Design review of a minibinder against a Burkholderiaceae phosphotransferase system protein

The target is a phosphotransferase system protein from Burkholderiaceae.

Target sequence: MVEVTIEVAAKDGLQARNSARLAFTANQFECDILLTSGPWVANAKNVMEVMRLSAPAGTYIRIQADGVDEAAAVVTIAALLRGDALPKSL

Starting binder sequence: LPTIEELAMEVNRQFQIKVPPGNAQEFLDVFMDTLETFEKLMEVRASKPGDPAVDKRLKKKFLKLVKKFLKLAKKIKEAAKAQ

Backbone model:
């Protein structure tokens, strides 16, 4: 299990497009991925739960990944939250 | 007739799939457009009074995107079974 906390810096935070991109990306990994923002926990693979976090830029999110590809998942999801470019290998 | 909300929940259920690299961009683009249109539609319906012309246009766009998305998801699922 790998865990990291990251500040959301992506433009518009976790509005619909960014939430969709994140959930799509999460679904490409085998591991379980959870996002925690204050009292709210979301399964990163469920776009409605991700959107419900309503995480504006400046919000801190804890990423927890547990599985065979957990390290790659954390790096990729963190990059999305920071607004970094996604690897084209998706 | 399914509501806008029911269709969004169906999209949520169906997108939870592994997508081959050759289909990833098209699938993601349609998925993002669908969810963005859903969000805009909900925003219009939350404003008072909501603009009926904008609601109708966004609803029509959303329904087209949902249909396209579900067809794409089904196609990807069938291709995965063949392997």
């Amino acid at each position: 299990m790998v865990e990291v906390t990251i500040e959301v810096a992506a433009k518009d935070g976790l509005q619909a497009r960014n939430s969709a991109r994140l959930a799509f990306t999460a679904n490409q990994f085998e591991c379980d991925i959870l996002l925690t923002s204050g009292p709210w926990v979301a399964n990163a693979k469920n776009v409605m739960e991700v959107m419900r976090l309503s995480a504006p830029a400046g919000t801190y999110i804890r990423i927890q990944a547990d599985g065979v590809d957990e390290a790659a998942a954390v790096v990729t999801i963190a990059a999305l939250l920071r607004g970094d470019a996604l690897p084209k290998s998706l | 007739l399914p509501t806008i909300e029911e269709l969004a929940m169906e999209v949520n259920r169906q997108f939870q799939i592994k997508v081959p690299p050759g289909n990833a961009q098209e699938f993601l683009d349609v998925f993002m457009d669908t969810l963005e249109t859903f969000e805009k539609l909900m925003e219009v319906r939350a404003s008072k009074p909501g603009d009926p012309a904008v609601d109708k246009r966004l609803k029509k766009k959303f329904l087209k995107l949902v249909k396209k998305f579900l067809k794409l998801a089904k196609k990807i699922k069938e291709a995965a079974k063949a392997q």

All structures and effects on binding described here come from computational prediction, not from laboratory measurement.

The first variant pairs Q16S with V19W, in the loop after the binder's first helix, and leaves the predicted hold on the target far looser than that of the starting design. Before the swaps, binder Q16 rests against target N27, while binder V19 touches target F24 and hydrogen-bonds through its backbone to target Q28. The variant cannot be placed reliably on the target. Tryptophan may be too large for the valine's space, but the two swaps are not separated. The starting design remains the template, meaning the best design so far, on which each new variant is built.

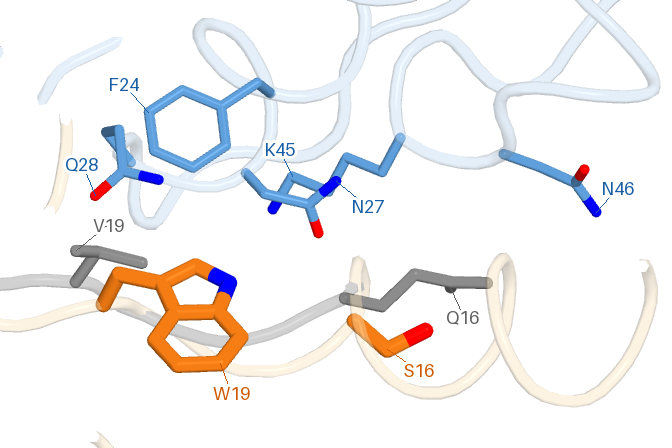
Q16S and V19W near target F24, N27, Q28, K45 and N46, with old side chains in gray, new ones in orange and target residues in blue. In every panel, a dashed line is a polar contact in that particular model; the text follows the consensus of the predictions, so the two can differ.

K18A, in the same loop, is predicted to help binding. Binder K18 lies against target N27 and Q28 and forms a salt bridge with target E30, whereas alanine makes no lasting contact. Elsewhere, binder F15 gains contact with target N27, and binder Q16 reaches target N46 and hydrogen-bonds to the backbone of target K45. This resettling may outweigh the lost salt bridge. K18A enters the template.

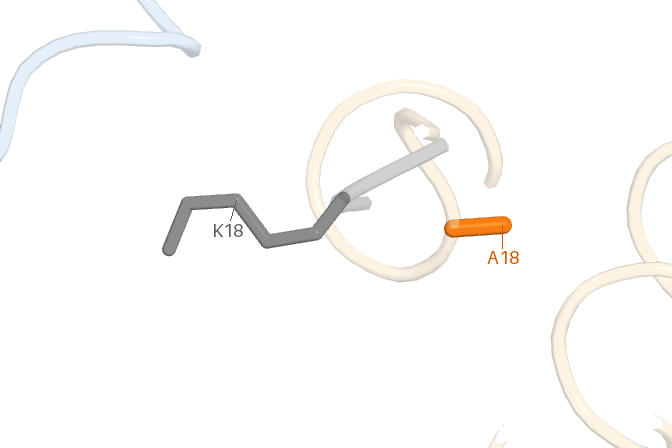
K18A, with the old binder laid onto the new pose and no target residue near enough to draw.

The L35M form of the binder, altered in the second helix, is expected to grip the target about as tightly as the template. Methionine covers target A20 and V47 just as leucine does, suggesting that this nonpolar patch accepts either. New contacts from binder A8 to target M48 and from binder F38 to target M51 bring no clear advantage, and the template keeps L35.

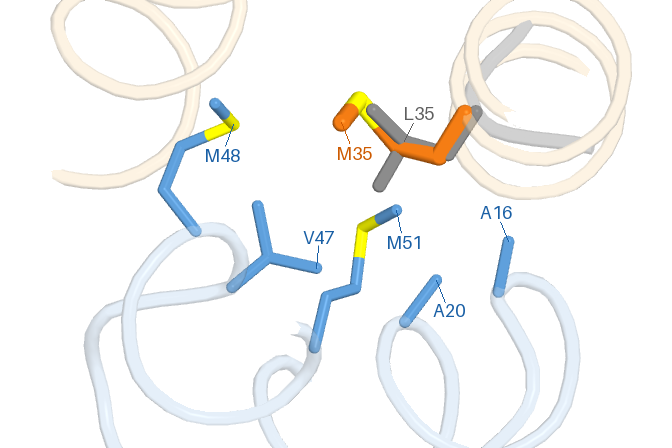
L35M among target A16, A20, V47, M48 and M51.

For G22D, at the start of the second helix, the computed binding is far weaker. The backbone of binder G22 hydrogen-bonds to target Q28, while aspartate holds no steady contact. Binder P20 also loses its backbone bond to target Q28, and binder V19 parts from target N27. Binder Q16 moves from target N46 to N27, and binder L35 picks up target M51. Glycine may allow a backbone shape that keeps the adjoining loop against the target, and it stays.

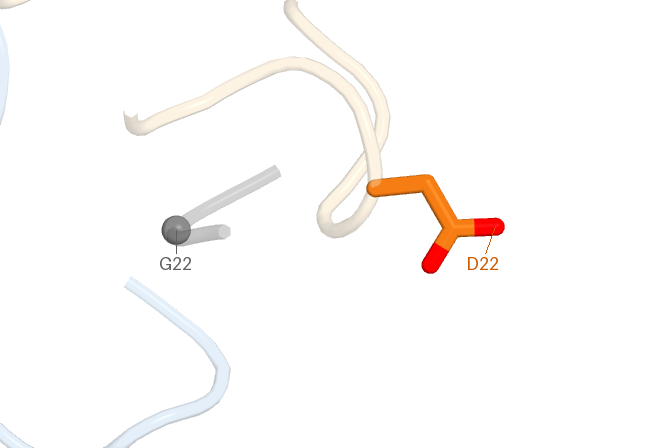
G22D, with the old binder superimposed on the new pose and no target residue within drawing range.

L28K, in the second helix, leaves the modelled hold much looser than the template's. Binder L28 leans on the ring of target F24, and with lysine there is no dependable bound arrangement. A likely reason is the cost of bringing a charged group onto a nonpolar surface. The swap is dropped.

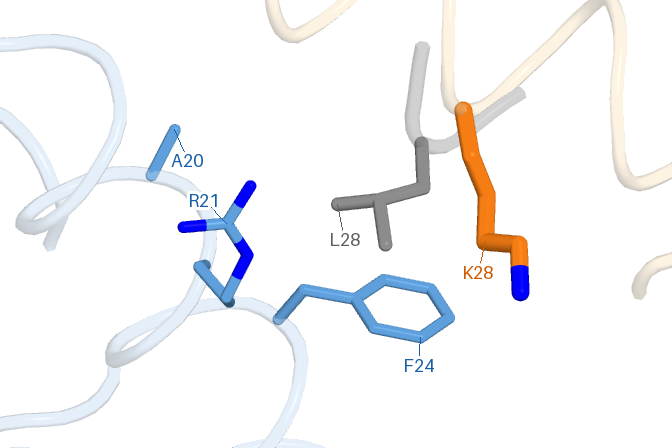
L28K beside target A20, R21 and F24.

Together, A18K in the loop and E43N in the second helix help predicted binding. The restored lysine again touches target N27 and Q28 and pairs with target E30, and it now hydrogen-bonds to the backbone of target N27. Binder I17 gains a backbone bond to target Q28, and binder F15 meets target V47. Binder Q16 returns from target K45 and N46 to N27, which binder V19 no longer touches.

Both swaps enter the template, which now differs from the start only by E43N. Since removing the lysine was favorable earlier, this points to E43N as a contributor. Yet binder position 43 makes no steady contact as either residue, so the contacts do not explain its role.

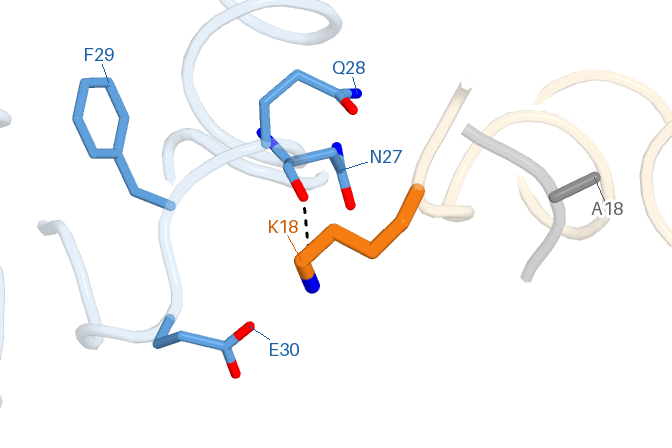
A18K near target N27, Q28, F29 and E30, with the old binder laid onto the new pose.

The M32W form, changed in the second helix, is predicted to grip far less tightly. Binder M32 fits against R17, A20 and R21 on a target helix, whereas the tryptophan variant finds no trustworthy placement. A flexible side chain can probably follow this surface where a large, rigid ring system cannot. The template keeps M32.

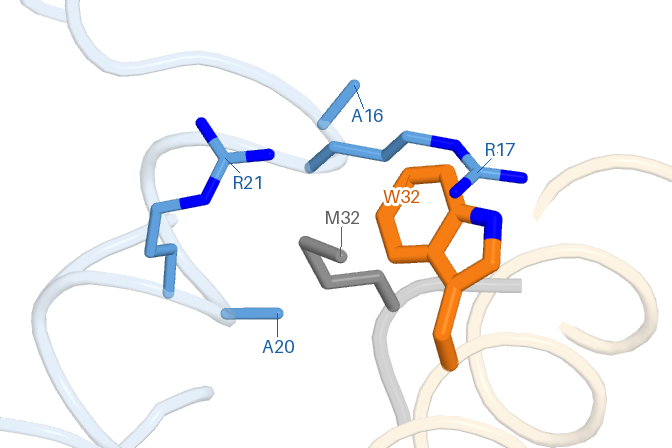
M32W beside target A16, R17, A20 and R21.

Much weaker binding is computed for K18T in the loop combined with E39V in the second helix. In the template, binder K18 engages target N27, Q28 and E30, while binder E39 touches target A16 and hydrogen-bonds to its backbone. The variant's position is too uncertain to assign contacts. Threonine cannot form the salt bridge and valine has no side-chain hydrogen bond to offer, so either or both could be responsible. Neither is kept.

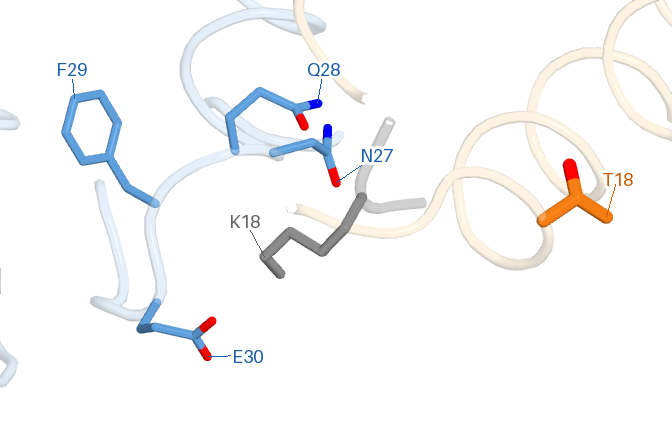
K18T near target N27, Q28, F29 and E30, with the variant laid onto the earlier design's pose.

F15S, in the first helix, leaves the predicted hold tighter than the template's. Binder F15 spans target A23, F24, N27 and V47, while serine only grazes target N27. Binder Q16 also gains contact with target K45. The contacts alone do not explain a benefit from giving up so much packing, although the ring may have crowded the interface. F15S is carried forward.

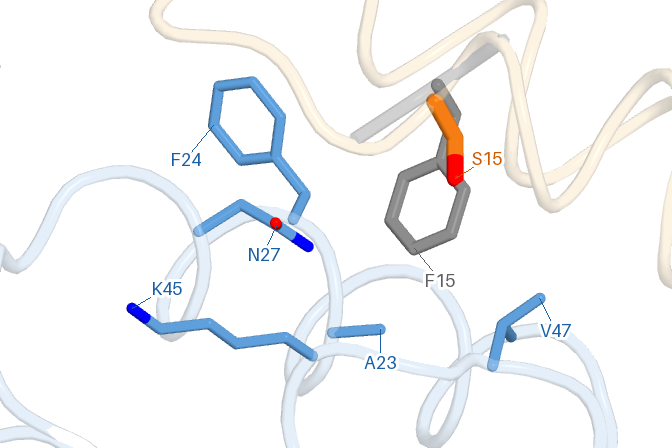
F15S with target A23, F24, N27, K45 and V47.

N12D, also in the first helix, is roughly neutral for predicted binding. Binder N12 hydrogen-bonds to target N46 and the backbone of target V47, and lies against target V47 and M48. Aspartate touches the same residues, with hydrogen bonds to the backbones of target V47 and M48, and binder M9 now reaches target M48. Both short side chains can accept hydrogen bonds, which may make them interchangeable here. The template retains N12.

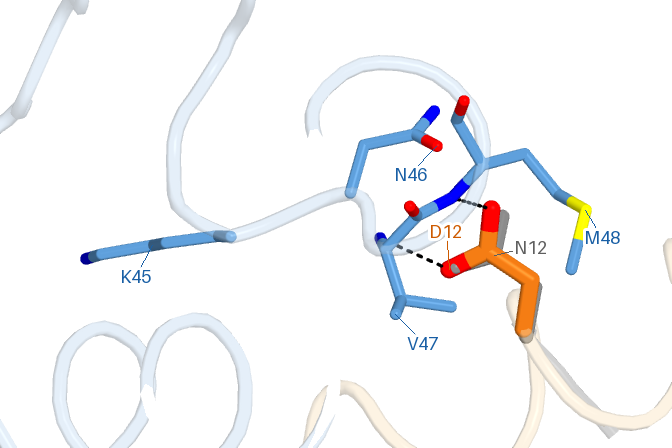
N12D next to target K45, N46, V47 and M48.

The E39Q form grips about as tightly as the template in the prediction. In the second helix, binder E39 touches target A16 and bonds to its backbone. Glutamine loses that bond but stays against target A16 and adds contact with target M51. The negative charge therefore seems dispensable when a side chain of similar shape takes over. The swap is not adopted.

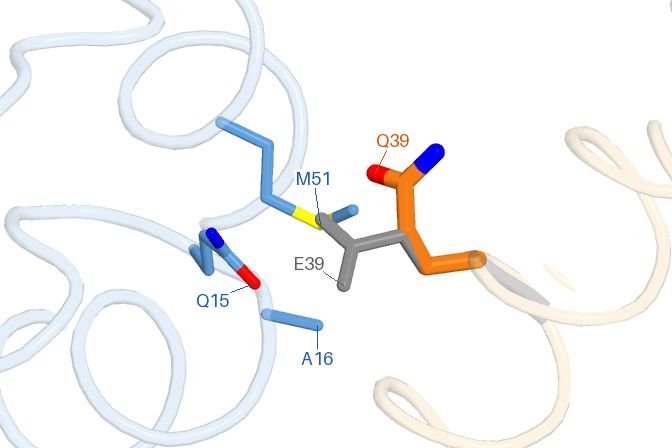
E39Q with target Q15, A16 and M51.

Computed binding is essentially unaltered for E36N, a turn earlier on that helix. Binder E36 lies along target R17 and forms a salt bridge with it, and asparagine preserves only the touch. The charge pair may add little, perhaps because binder D33 can also pair with this arginine. The template keeps E36.

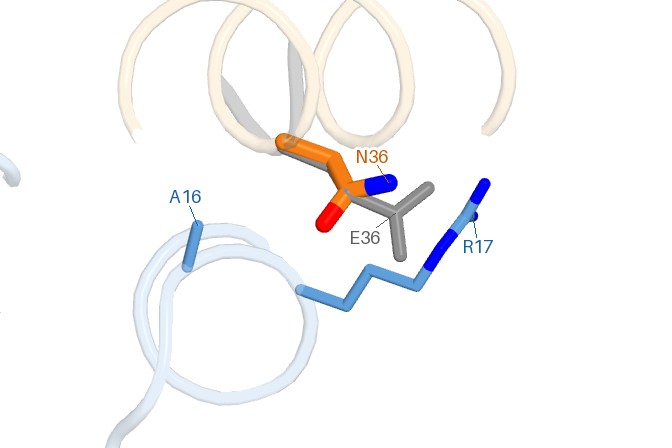
E36N beside target A16 and R17.

Q16K in the loop, with F38Y in the second helix, leaves the expected hold about as it was. Binder Q16 contacts target N27 and K45, and lysine contacts target N27 and N46. Either ring at binder position 38 rests on target M48. Each swap preserves the general character of its side chain, long and polar or aromatic, which may be why the pair is tolerated. The template is unchanged.

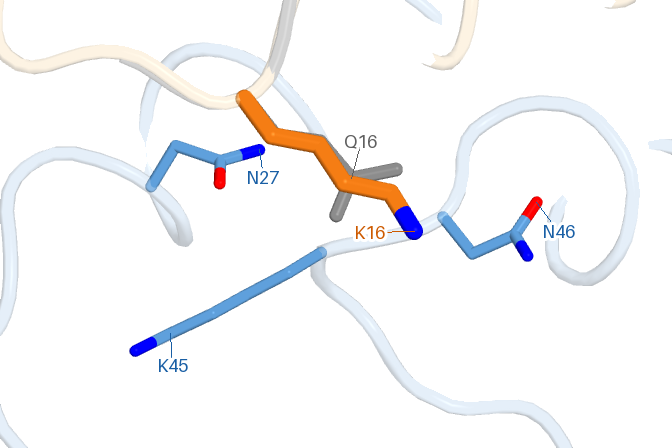
Q16K near target N27, K45 and N46.

F27V with E36L, both in the second helix, is predicted to hinder binding severely. Valine still touches target F24, as binder F27 does. Leucine at binder position 36 meets target A16 and R17 but cannot keep the salt bridge to the arginine. Farther away, binder N12 loses its hydrogen bonds to target N46 and V47 and its packing against the latter. This suggests a wider shift in seating, which this variant alone cannot assign to either swap. Both are set aside.

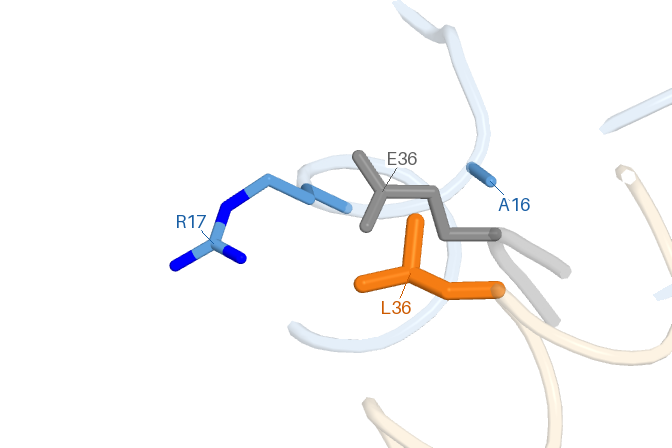
E36L next to target A16 and R17.

The V19K form, altered in the loop, has a far weaker modelled grip. Binder V19 sets its side chain against target F24 and bonds through its backbone to target Q28, but the lysine variant yields no reliable complex. Along with the earlier variant containing V19W, this suggests a preference for a compact nonpolar residue. The valine stays.

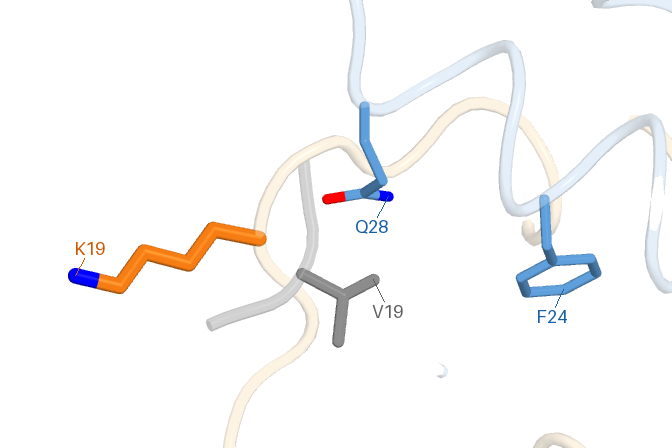
V19K with target F24 and Q28.

For P49N, in the loop after the second helix, computed binding is about the same. Neither proline nor asparagine makes lasting contact with the target, as would be expected for a position outside the interface. The template keeps P49.

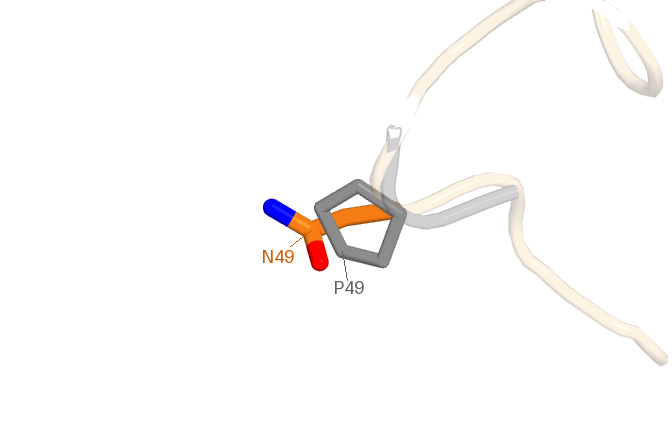
P49N, with no target residue close enough to be shown.

M32D leaves the predicted hold looser than the template's. Where binder M32 covers target R17, A20 and R21, aspartate touches target R17 and forms a salt bridge with target R21. Contact with target A20 disappears, and binder E36 no longer nestles against target R17. The new charge pair apparently fails to repay the lost packing, and the swap is dropped.

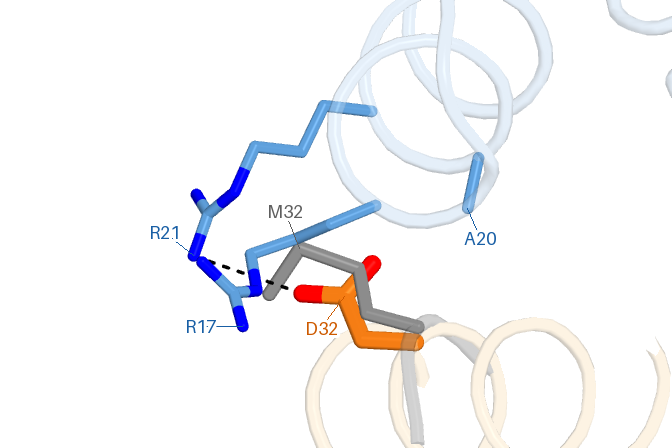
M32D among target R17, A20 and R21.

M32Q, at the same helical position, is predicted to be about neutral for binding. Glutamine gives up methionine's contacts with target A20 and R21, but lies along target R17 and hydrogen-bonds to both its side chain and its backbone. Set beside tryptophan and aspartate, this suggests that an uncharged, flexible side chain of about methionine's length suits the site, even a polar one. The template retains M32.

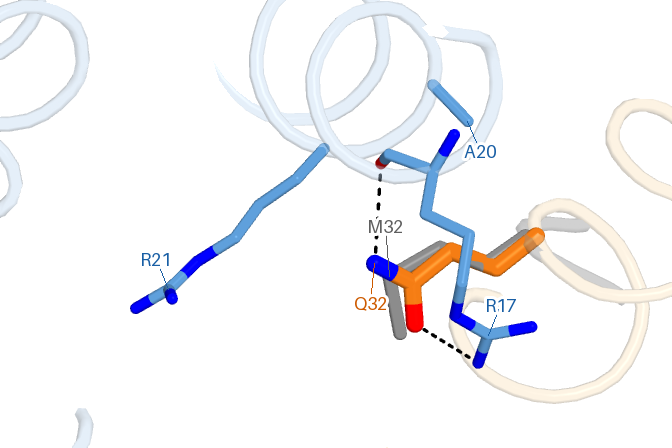
M32Q among target R17, A20 and R21.

The F27V form, this time with binder E36 intact, is expected to grip far less tightly. Valine still reaches target F24, but binder Q16 loses target K45, and binder K18 loses both its bond to the backbone of target N27 and its contact with target Q28. The larger ring may support the neighboring loop while meeting target F24. F27V alone is thus enough for a large predicted loss, and the separate effect of E36L remains unknown. The phenylalanine stays.

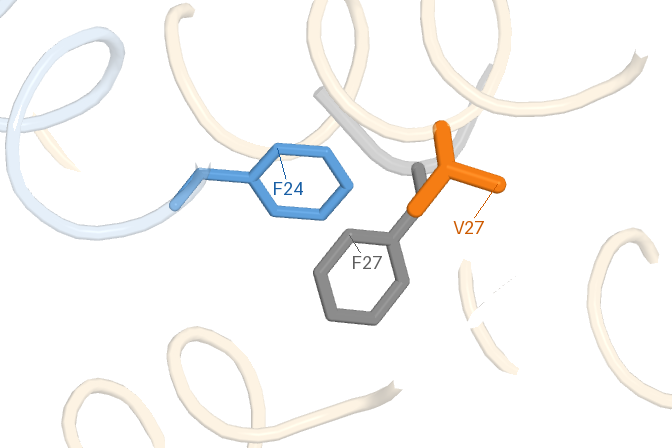
F27V beside target F24.

The best design overall is the template established by F15S. It differs from the start by F15S and E43N, with K18 restored. Its predicted binding is far better than the starting design's, and its interface is modelled with confidence.

Final binder sequence: LPTIEELAMEVNRQSQIKVPPGNAQEFLDVFMDTLETFEKLMNVRASKPGDPAVDKRLKKKFLKLVKKFLKLAKKIKEAAKAQ

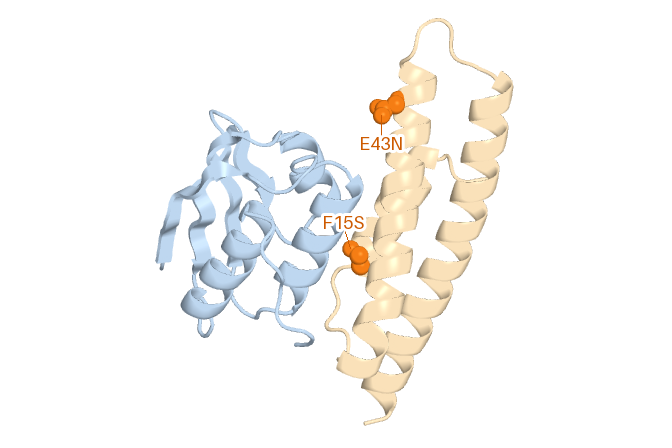
The whole final complex, with the target in pale blue, the binder in pale orange and the side chains that differ from the start as orange spheres.

The predictions favor a binder that surrounds target F24 with nonpolar side chains: a compact valine at binder position 19, an aromatic ring at 27 and leucine at 28. Binder F31, which was never varied, extends this patch to target A20 and V47, where leucine or methionine serves at binder position 35. Binder position 32 suits a flexible, uncharged residue, methionine or glutamine, against target R17. More bulk is not always preferred, since serine outperforms phenylalanine at binder position 15.

Around this core, the predictions favor glycine at binder position 22, a loop whose backbone can bond to target Q28, and asparagine or aspartate at binder position 12, facing the backbone of target V47. Asparagine is favored at binder position 43 for reasons the contacts do not reveal. Individual charges seem less important: binder K18 pairs with target E30 in the best design, but alanine was favorable in the starting one, and binder E36 and E39 each tolerate a neutral amide. The binder swaps to avoid are lysine at 19 or 28, valine at 27, aspartate at 22 or 32, and tryptophan at 32, along with the combinations of Q16S with V19W and K18T with E39V.